# Nanobody variants against a SiaC family phosphoprotein domain

This site on the SiaC family regulatory phosphoprotein domain-containing protein posed a mixed chemical problem. Its largely helical surface set hydrophobic side chains among many acidic ones. A binder had to cover the nonpolar parts without leaving nearby carboxylates stripped of water and short of partners.

Target sequence: MLDIPATKTSPRIFFSEESKKLKISGESYPENTFAFFEPVFTWLNTELPNYDQVTIEVNIRYMNSSSTKCLLDIMDMLAEAAEKGSNISAIWYYDPENERSHEIALEFGEDVSIPFIIKPEDQSGQS

Starting nanobody (VHH) sequence: EVQLVESGGGLVQPGGSLTLSCAASGFPFRYSRMAWYRQAPGKKRELVAGIKAWGTTGYMDSVKGRFTISRDNAKNSVYLQMNSLRAEDTAVYYCARLLLGKRLSLARADSWGQGTLVTVSS

The two are predicted to dock like this:
């Protein structure tokens, strides 16, 4: 089971057994980025093969350079799984009020070999 | 600190074989894409072979069938088995860690070793 709670500097990351979604949400600028993402890499290596379909779902408002590198590595491993026959797809949410977040989504989606859907995040009227 | 240390180069006759090794430290090796590059005198450094975290490999055309890249994640090592060597394989060979840039289609070396010389001559 993969469920990493969010902190002030790091996103929530969890895998939903019901929807087969690996969900990453929040903001990411942890002090030790490798250590923070290590459980995700372990999950990809040990648990991903047990599923016939997985969707990665990303809703990150901000990430620093080291987090971007880790997420690129995660996407590369998912693409490798797809090359080996796994059914992998991606959904990336962006903040419609933040042009930079949309640009980042477009950059991640460029030349990606798996199905990659970019959606605006629904904004409720709360604070 | 990222460290990459190549070894195994030397002088070999045409048709011979060599195995290059690269010991890696200072980064999460088992999740990283790794590669061998080479640079002959007066030429640009070129990608020879690459290997992804789970063992998917790729080769430049001129070495397919002759060279095999492999990795041992328990030893943080990457290898290049070179068979049927030819004079044109003479070069300094470099181990590299690849990082994806902003575009996934462009894997780029971000860290290099000091290189190991392979000379193929009769």
């Amino acid at each position: 089971m993969l469920d990493i709670p969010a902190t002030k500097t790091s996103p929530r990351i969890f895998f939903s057994e019901e929807s087969k979604k690996l969900k990453i949400s929040g903001e990411s600028y942890p002090e030790n980025t490798f250590a923070f993402f290590e459980p995700v890499f372990t999950w990809l290596n040990t648990e991903l093969p047990n599923y016939d379909q997985v969707t990665i779902e990303v809703n990150i408002r901000y990430m620093n350079s080291s987090s971007t590198k880790c997420l690129l590595d995660i996407m590369d491993m998912l693409a490798e799984a797809a090359e080996k026959g796994s059914n992998i797809s991606a959904i990336w949410y962006y903040d419609p009020e933040n042009e930079r977040s949309h640009e980042i989504a477009l950059e991640f989606g460029e030349d990606v070999s798996i199905p990659f859907i970019i959606k605006p995040e629904d904004q409720s009227g709360q604070s | 600190e990222v460290q990459l240390v190549e070894s195994g180069g030397g002088l070999v006759q045409p048709g011979g074989s060599l195995t290059l090794s690269c010991a890696a430290s200072g980064f999460p090796f088992r999740y990283s894409r790794m590669a061998w590059y080479r640079q002959a005198p007066g030429k640009k450094r070129e990608l020879v072979a690459g290997i992804k975290a789970w063992g998917t490999t790729g080769y430049m055309d001129s070495v397919k069938g002759r060279f095999t890249i492999s990795r041992d994640n328990a030893k943080n090592s990457v290898y290049l088995q070179m068979n049927s060597l030819r004079a044109e394989d003479t070069a300094v060979y470099y181990c590299a860690r690849l990082l994806l840039g902003k575009r996934l289609s462009l894997a780029r070396a971000d860290s290099w070793g000091q290189g190991t010389l392979v000379t193929v001559s009769s």

All structures and outcomes here reflect a computed view of the interface, not a laboratory measurement. Residues were numbered sequentially along each chain, not by an antibody scheme. Each mutant was made from, and compared with, the working design, meaning the best design up to that point.

## Lys52Gly

Lys52Gly in the binder's CDR2 was a predicted loss for binding. Lys52 had rested against target Glu80 and formed a salt bridge with target Glu83, whereas the glycine mutant could not be placed reliably. Removing a long, positive side chain from this acidic patch probably cost a useful charge pair. The starting sequence remained the working design.

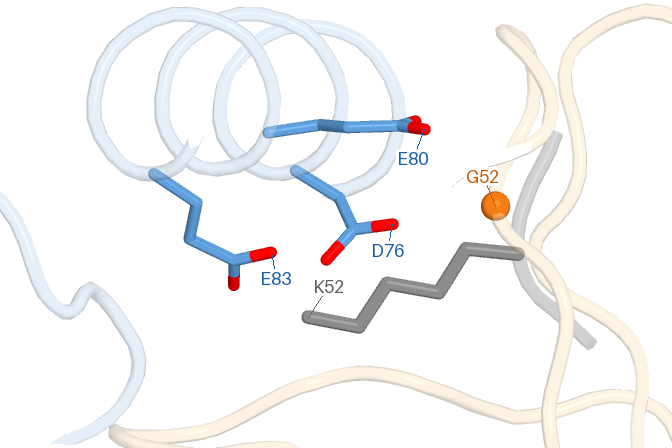
Lys52Gly beside target Asp76, Glu80 and Glu83, in the close-up colours of gray for the old side chain, orange for the new and blue for the target. The close-ups each come from a single predicted structure, whose polar contacts are dashed; the text goes by what most predictions agree on, which may be fewer bonds.

## Lys102Gly + Arg103Lys

The predicted binding verdict on Lys102Gly + Arg103Lys in CDR3 was much worse. Binder Lys102 had made no consistent contact, while Arg103 had lain against target Glu110 in a salt bridge. The mutant had no dependable pose, so its contacts offered no explanation, and neither change could be blamed separately. Both were dropped.

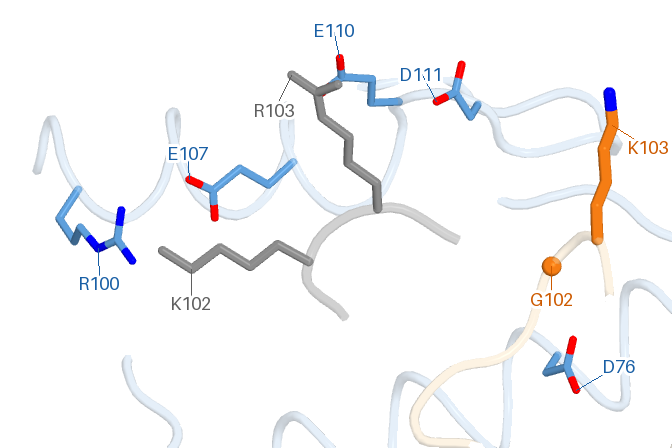
Lys102Gly + Arg103Lys laid onto the earlier pose, with target Asp76, Arg100, Glu107, Glu110 and Asp111.

## Leu100Gly

Leu100Gly sent predicted binding sharply up from the working design. The CDR3 leucine had packed against target Leu72 and Asp76, and glycine only grazed these residues and Asp111. The gains appeared next door: binder Gly101 formed a backbone-to-backbone hydrogen bond with target Asp111, and binder Lys102 settled against target Val112 and Ser113.

A smaller, more flexible residue probably let the loop lie along this edge of the site, which seemed worth more than the leucine's own packing. Leu100Gly was carried forward.

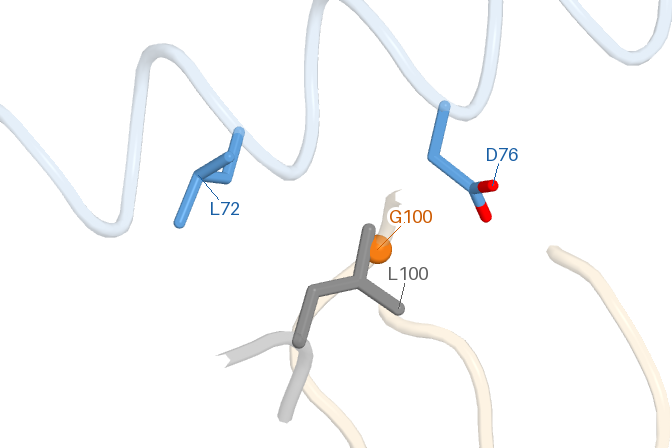
Leu100Gly with target Leu72 and Asp76.

## Lys52His + Lys102Phe

Lys52His + Lys102Phe amounted to a large loss in modelled binding. Binder Lys52 had by now been pairing with target Asp76 as well as Glu83. Binder Lys102 had lain along target Glu110, Val112 and Ser113, its backbone bonded to that of Asp111. No reliable pose emerged for the mutant.

Histidine is shorter than lysine and mostly neutral, and phenylalanine is uncharged, so lost charge complementarity was a plausible cause. The share of each change was unknown, and neither was kept.

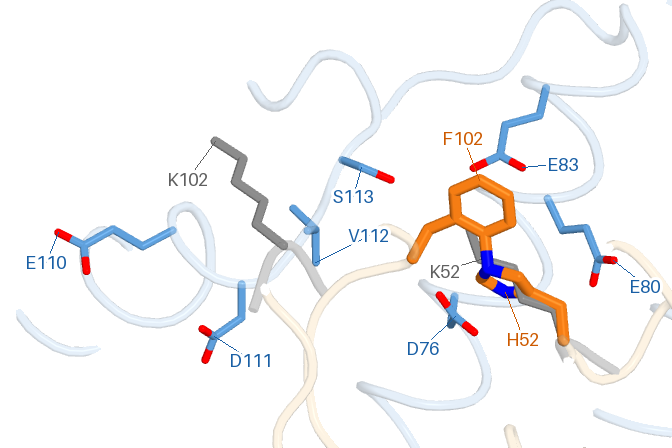
Lys52His + Lys102Phe laid onto the earlier pose, with target Asp76, Glu80, Glu83 and Glu110 through Ser113.

## Trp54Leu

For Trp54Leu in CDR2, the computed verdict was greatly worsened binding. The tryptophan had spread over target Leu44, Asn45, Leu48, Met77, Glu80 and Ala81, and had hydrogen-bonded to Asn45. Leucine kept the backbone hydrogen bond to Glu80 but reached only Glu80, Ala81 and Lys84. Binder Tyr31 also lost target Phe34, and binder Lys52 lost its salt bridge to target Asp76.

Hydrophobicity alone was apparently not enough for a patch suited to a broad ring with a hydrogen-bond donor. Trp54 stayed.

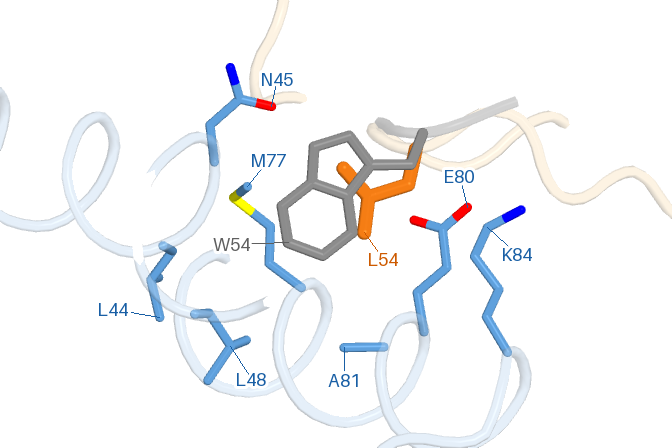
Trp54Leu among target Leu44, Asn45, Leu48, Met77, Glu80, Ala81 and Lys84.

## Gly101His

Gly101His took predicted binding far below that of the working design. The backbone of this CDR3 glycine had hydrogen-bonded to the backbone of target Asp111, and with histidine the binder's placement became uncertain. Such a close approach may have left no room for a side chain, or required a backbone shape that glycine adopts most easily. The change was discarded.

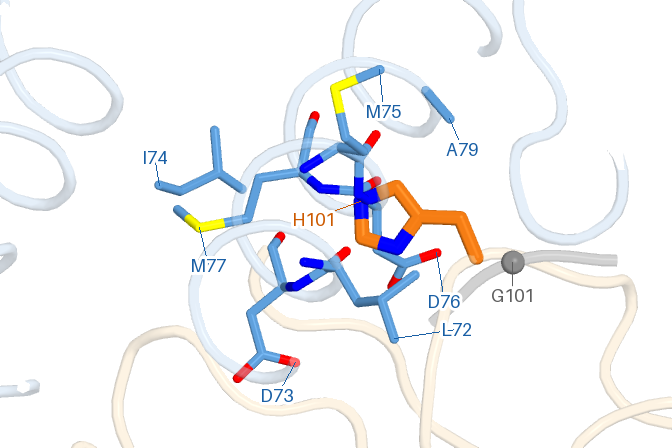
Gly101His laid onto the earlier pose, with target Leu72 through Met77 and Ala79.

## Leu99Phe

Leu99Phe in CDR3 was a gain for predicted binding. Leucine had contacted target Lys69 and Leu72, while phenylalanine rested on Lys69 in this model. Binder Gly101 gained a further hydrogen bond from its backbone to target Asp111, and binder Asp110 stopped packing against target Lys69.

An aromatic ring can lie well along a lysine's hydrocarbon stem, and it may have adjusted how the loop sat, but these mixed contact changes did not fully explain the gain. Leu99Phe joined Leu100Gly in the working design.

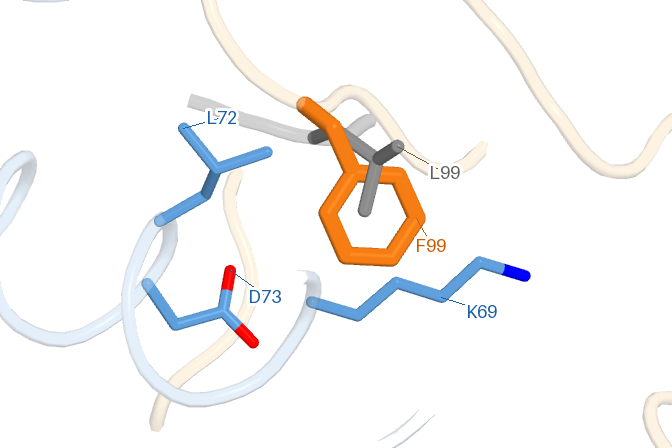
Leu99Phe with target Lys69, Leu72 and Asp73.

## Arg103Lys

The verdict on Arg103Lys alone was that predicted binding held about steady. Binder Arg103 no longer had the target contact it had made in the starting design, and lysine found no lasting partner either. Binder Phe99 picked up target Asp73 without a clear benefit. Exchanging positive residues at a now disengaged position presumably mattered little. The working design kept Arg103.

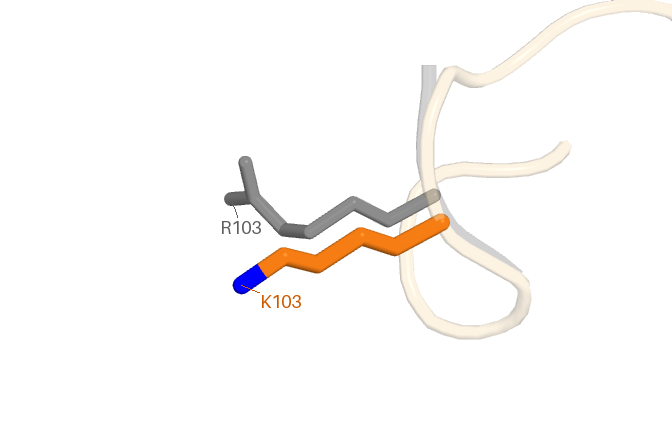
Arg103Lys, with no target residue near enough to be drawn.

## Lys52Arg + Ala109Pro

Lys52Arg + Ala109Pro moved computed binding up from the working design. Binder Arg52 kept the lysine's salt bridges to target Asp76 and Glu83 and its contact with Glu80. Binder position 109 in CDR3 had no consistent target contact before or after, while binder Phe99 gained packing against target Asp73.

Arginine's broad charged group may have spanned the carboxylates better, or proline may have stiffened the loop. Neither change was tested alone, so the credit stayed with the pair, and both were carried forward.

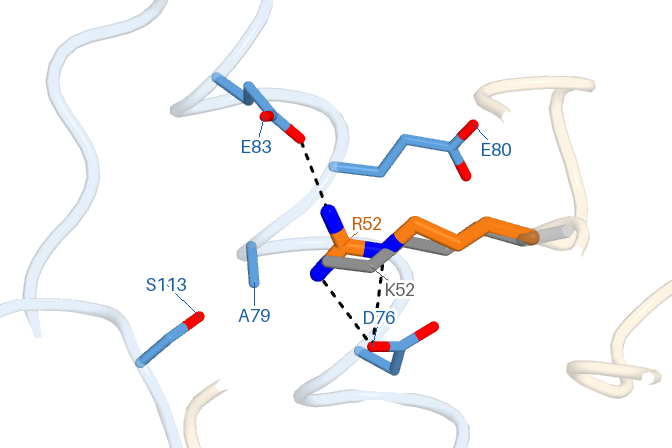
Lys52Arg with target Asp76, Ala79, Glu80, Glu83 and Ser113.

## Ser32Arg

Ser32Arg in CDR1 counted as a loss for modelled binding. Serine had only brushed target Asp73, whereas arginine packed against it and formed a salt bridge. However, binder Arg97 lost its own salt bridge to Asp73, and binder Phe99 lost contact with the same residue. A gained contact between binder Lys102 and target Val112 did not make up the difference.

The new arginine seemed to compete for a carboxylate that already had partners. Ser32 was retained.

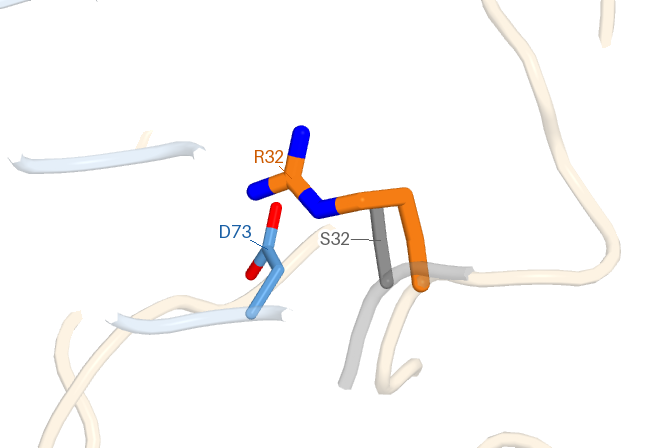
Ser32Arg beside target Asp73.

## Gly101Asn

On Gly101Asn, the predicted verdict was far weaker binding. Glycine's backbone hydrogen bonds to target Asp111 disappeared, asparagine found no stable contact, and the binder shifted on the target. Packing was also lost between binder Arg33 and target Asp76, binder Phe99 and target Leu72, and binder Lys102 and target Glu110.

As with histidine, the likely difficulty was fitting a side chain into this part of the loop, even a modest polar one. Gly101 stayed.

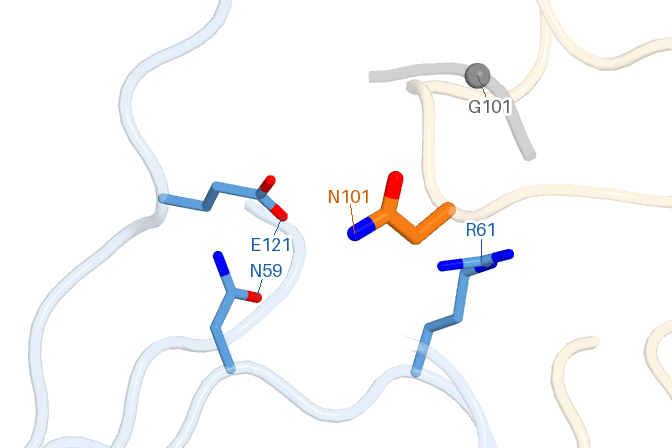
Gly101Asn with the old binder laid onto the new pose, showing target Asn59, Arg61 and Glu121.

## Tyr31Asn

Tyr31Asn brought expected binding steeply down from the working design. The CDR1 tyrosine had covered target Phe34, Phe41 and Met77, and the asparagine mutant gave no trustworthy pose. A small polar amide was probably a poor substitute for a ring against this aromatic and sulfur-containing patch. The change was not kept.

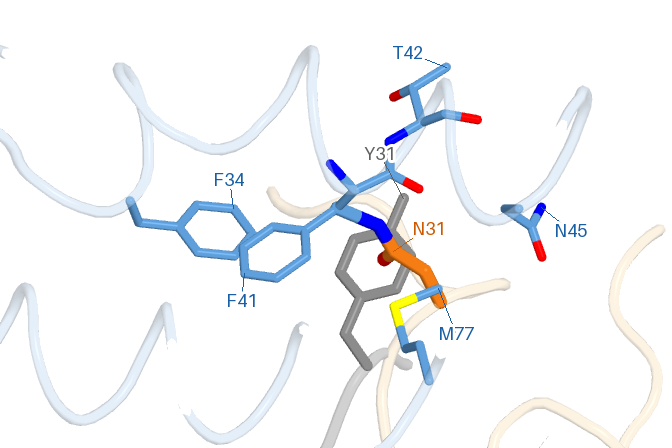
Tyr31Asn with target Phe34, Phe41, Thr42, Asn45 and Met77.

## Ser32Leu + Gly101Arg

Ser32Leu + Gly101Arg was a heavy loss for predicted binding. Binder Ser32 had skimmed target Asp73 and binder Gly101 had bonded to target Asp111, but the mutant could not be positioned with confidence. Earlier results made the loss of glycine the likelier cause, although the leucine's effect was not isolated. Added positive charge was no guarantee even on this acidic surface, and both changes were dropped.

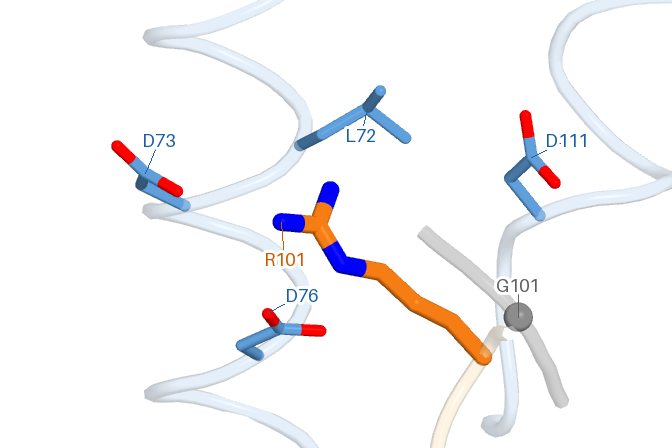
Gly101Arg with target Leu72, Asp73, Asp76 and Asp111.

## Gly101Asp + Lys102Leu

The computed binding verdict on Gly101Asp + Lys102Leu was much worse. Binder Gly101 had held target Asp111 through its backbone, and binder Lys102 had leaned on target Glu110 and Ser113. The mutant's pose was unresolved.

Together the changes replaced the glycine, added a negative charge near target carboxylates and removed a positive one. Any of these could have contributed, and the working design was left as it was.

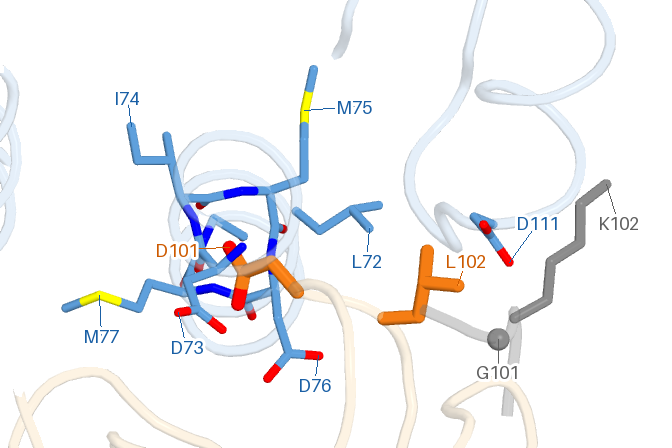
Gly101Asp + Lys102Leu laid onto the earlier pose, with target Leu72 through Leu78 and Asp111.

## Arg52Gly + Lys102Gly

Arg52Gly + Lys102Gly left predicted binding far below that of the working design. Binder position 52 lost its salt bridges to target Asp76 and Glu83 and only just reached Glu80. Binder position 102 traded packing against target Glu110 and Ser113 for glancing contact with Ala79, Glu83 and Ser113. Binder Arg33 also let go of target Asp76, and binder Gly101 lost a hydrogen bond to target Asp111.

New contacts from binder Trp54 to target Ala81 and from the binder's Gly100 backbone to target Asp76 did not compensate. Lost charge pairing was again a plausible cause, and neither change was kept.

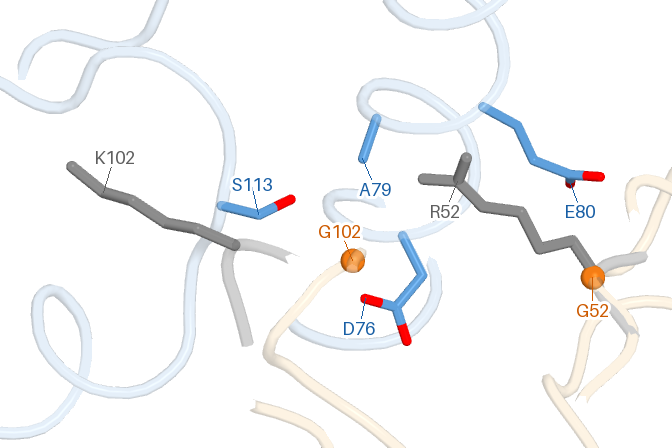
Arg52Gly + Lys102Gly with the old binder laid onto the new pose, showing target Asp76, Ala79, Glu80 and Ser113.

## Lys52Arg + Leu99Phe + Leu100Gly + Ala109Pro

The best design overall combined these four changes. Its predicted binding was far better than that of the start, and its interface was modelled with confidence.

Final sequence: EVQLVESGGGLVQPGGSLTLSCAASGFPFRYSRMAWYRQAPGKKRELVAGIRAWGTTGYMDSVKGRFTISRDNAKNSVYLQMNSLRAEDTAVYYCARLFGGKRLSLARPDSWGQGTLVTVSS

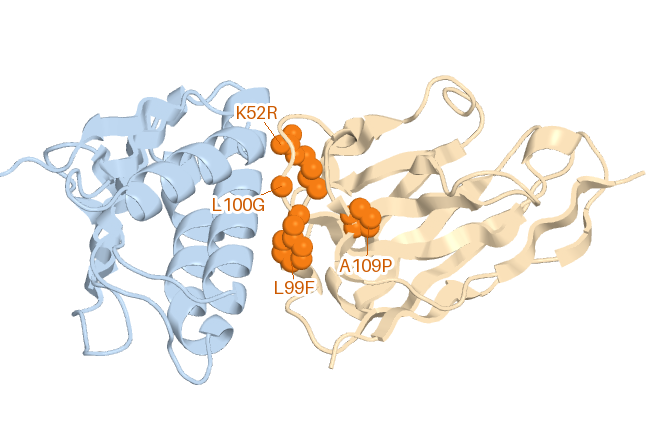
The whole final complex, with the target pale blue, the binder pale orange and the side chains that differ from the start as orange spheres.

## What the target wanted from a binder

The predictions favored large aromatic side chains over the nonpolar surfaces. Binder Tyr31 covered target Phe34, Phe41 and Met77, with binder Pro28 also against Phe34. Binder Trp54 lay on the target patch around Leu44, Asn45 and Leu48, and binder Phe99 on target Lys69, Leu72 and Asp73.

They also favored long, positive side chains spread across the carboxylates. Binder Arg30, Arg33, Arg97 and Arg108 paired with target Glu38, Asp76, Asp73 and Asp111 respectively, and binder Arg52 bridged target Asp76 and Glu83. Binder Lys102 lay along target Glu110 and Ser113, binder Asp110 paired with target Lys69, and the CDR2 backbone from Ala53 to Thr56 hydrogen-bonded to target Glu80. Many of these roles rested on modelled contacts alone.

In CDR3, the predictions favored glycine at binder positions 100 and 101, apparently so that the backbone could reach target Asp111. They disfavored replacing Gly101, shrinking the rings at binder positions 31 and 54, removing the charge at binder position 52, and crowding target Asp73 with another arginine.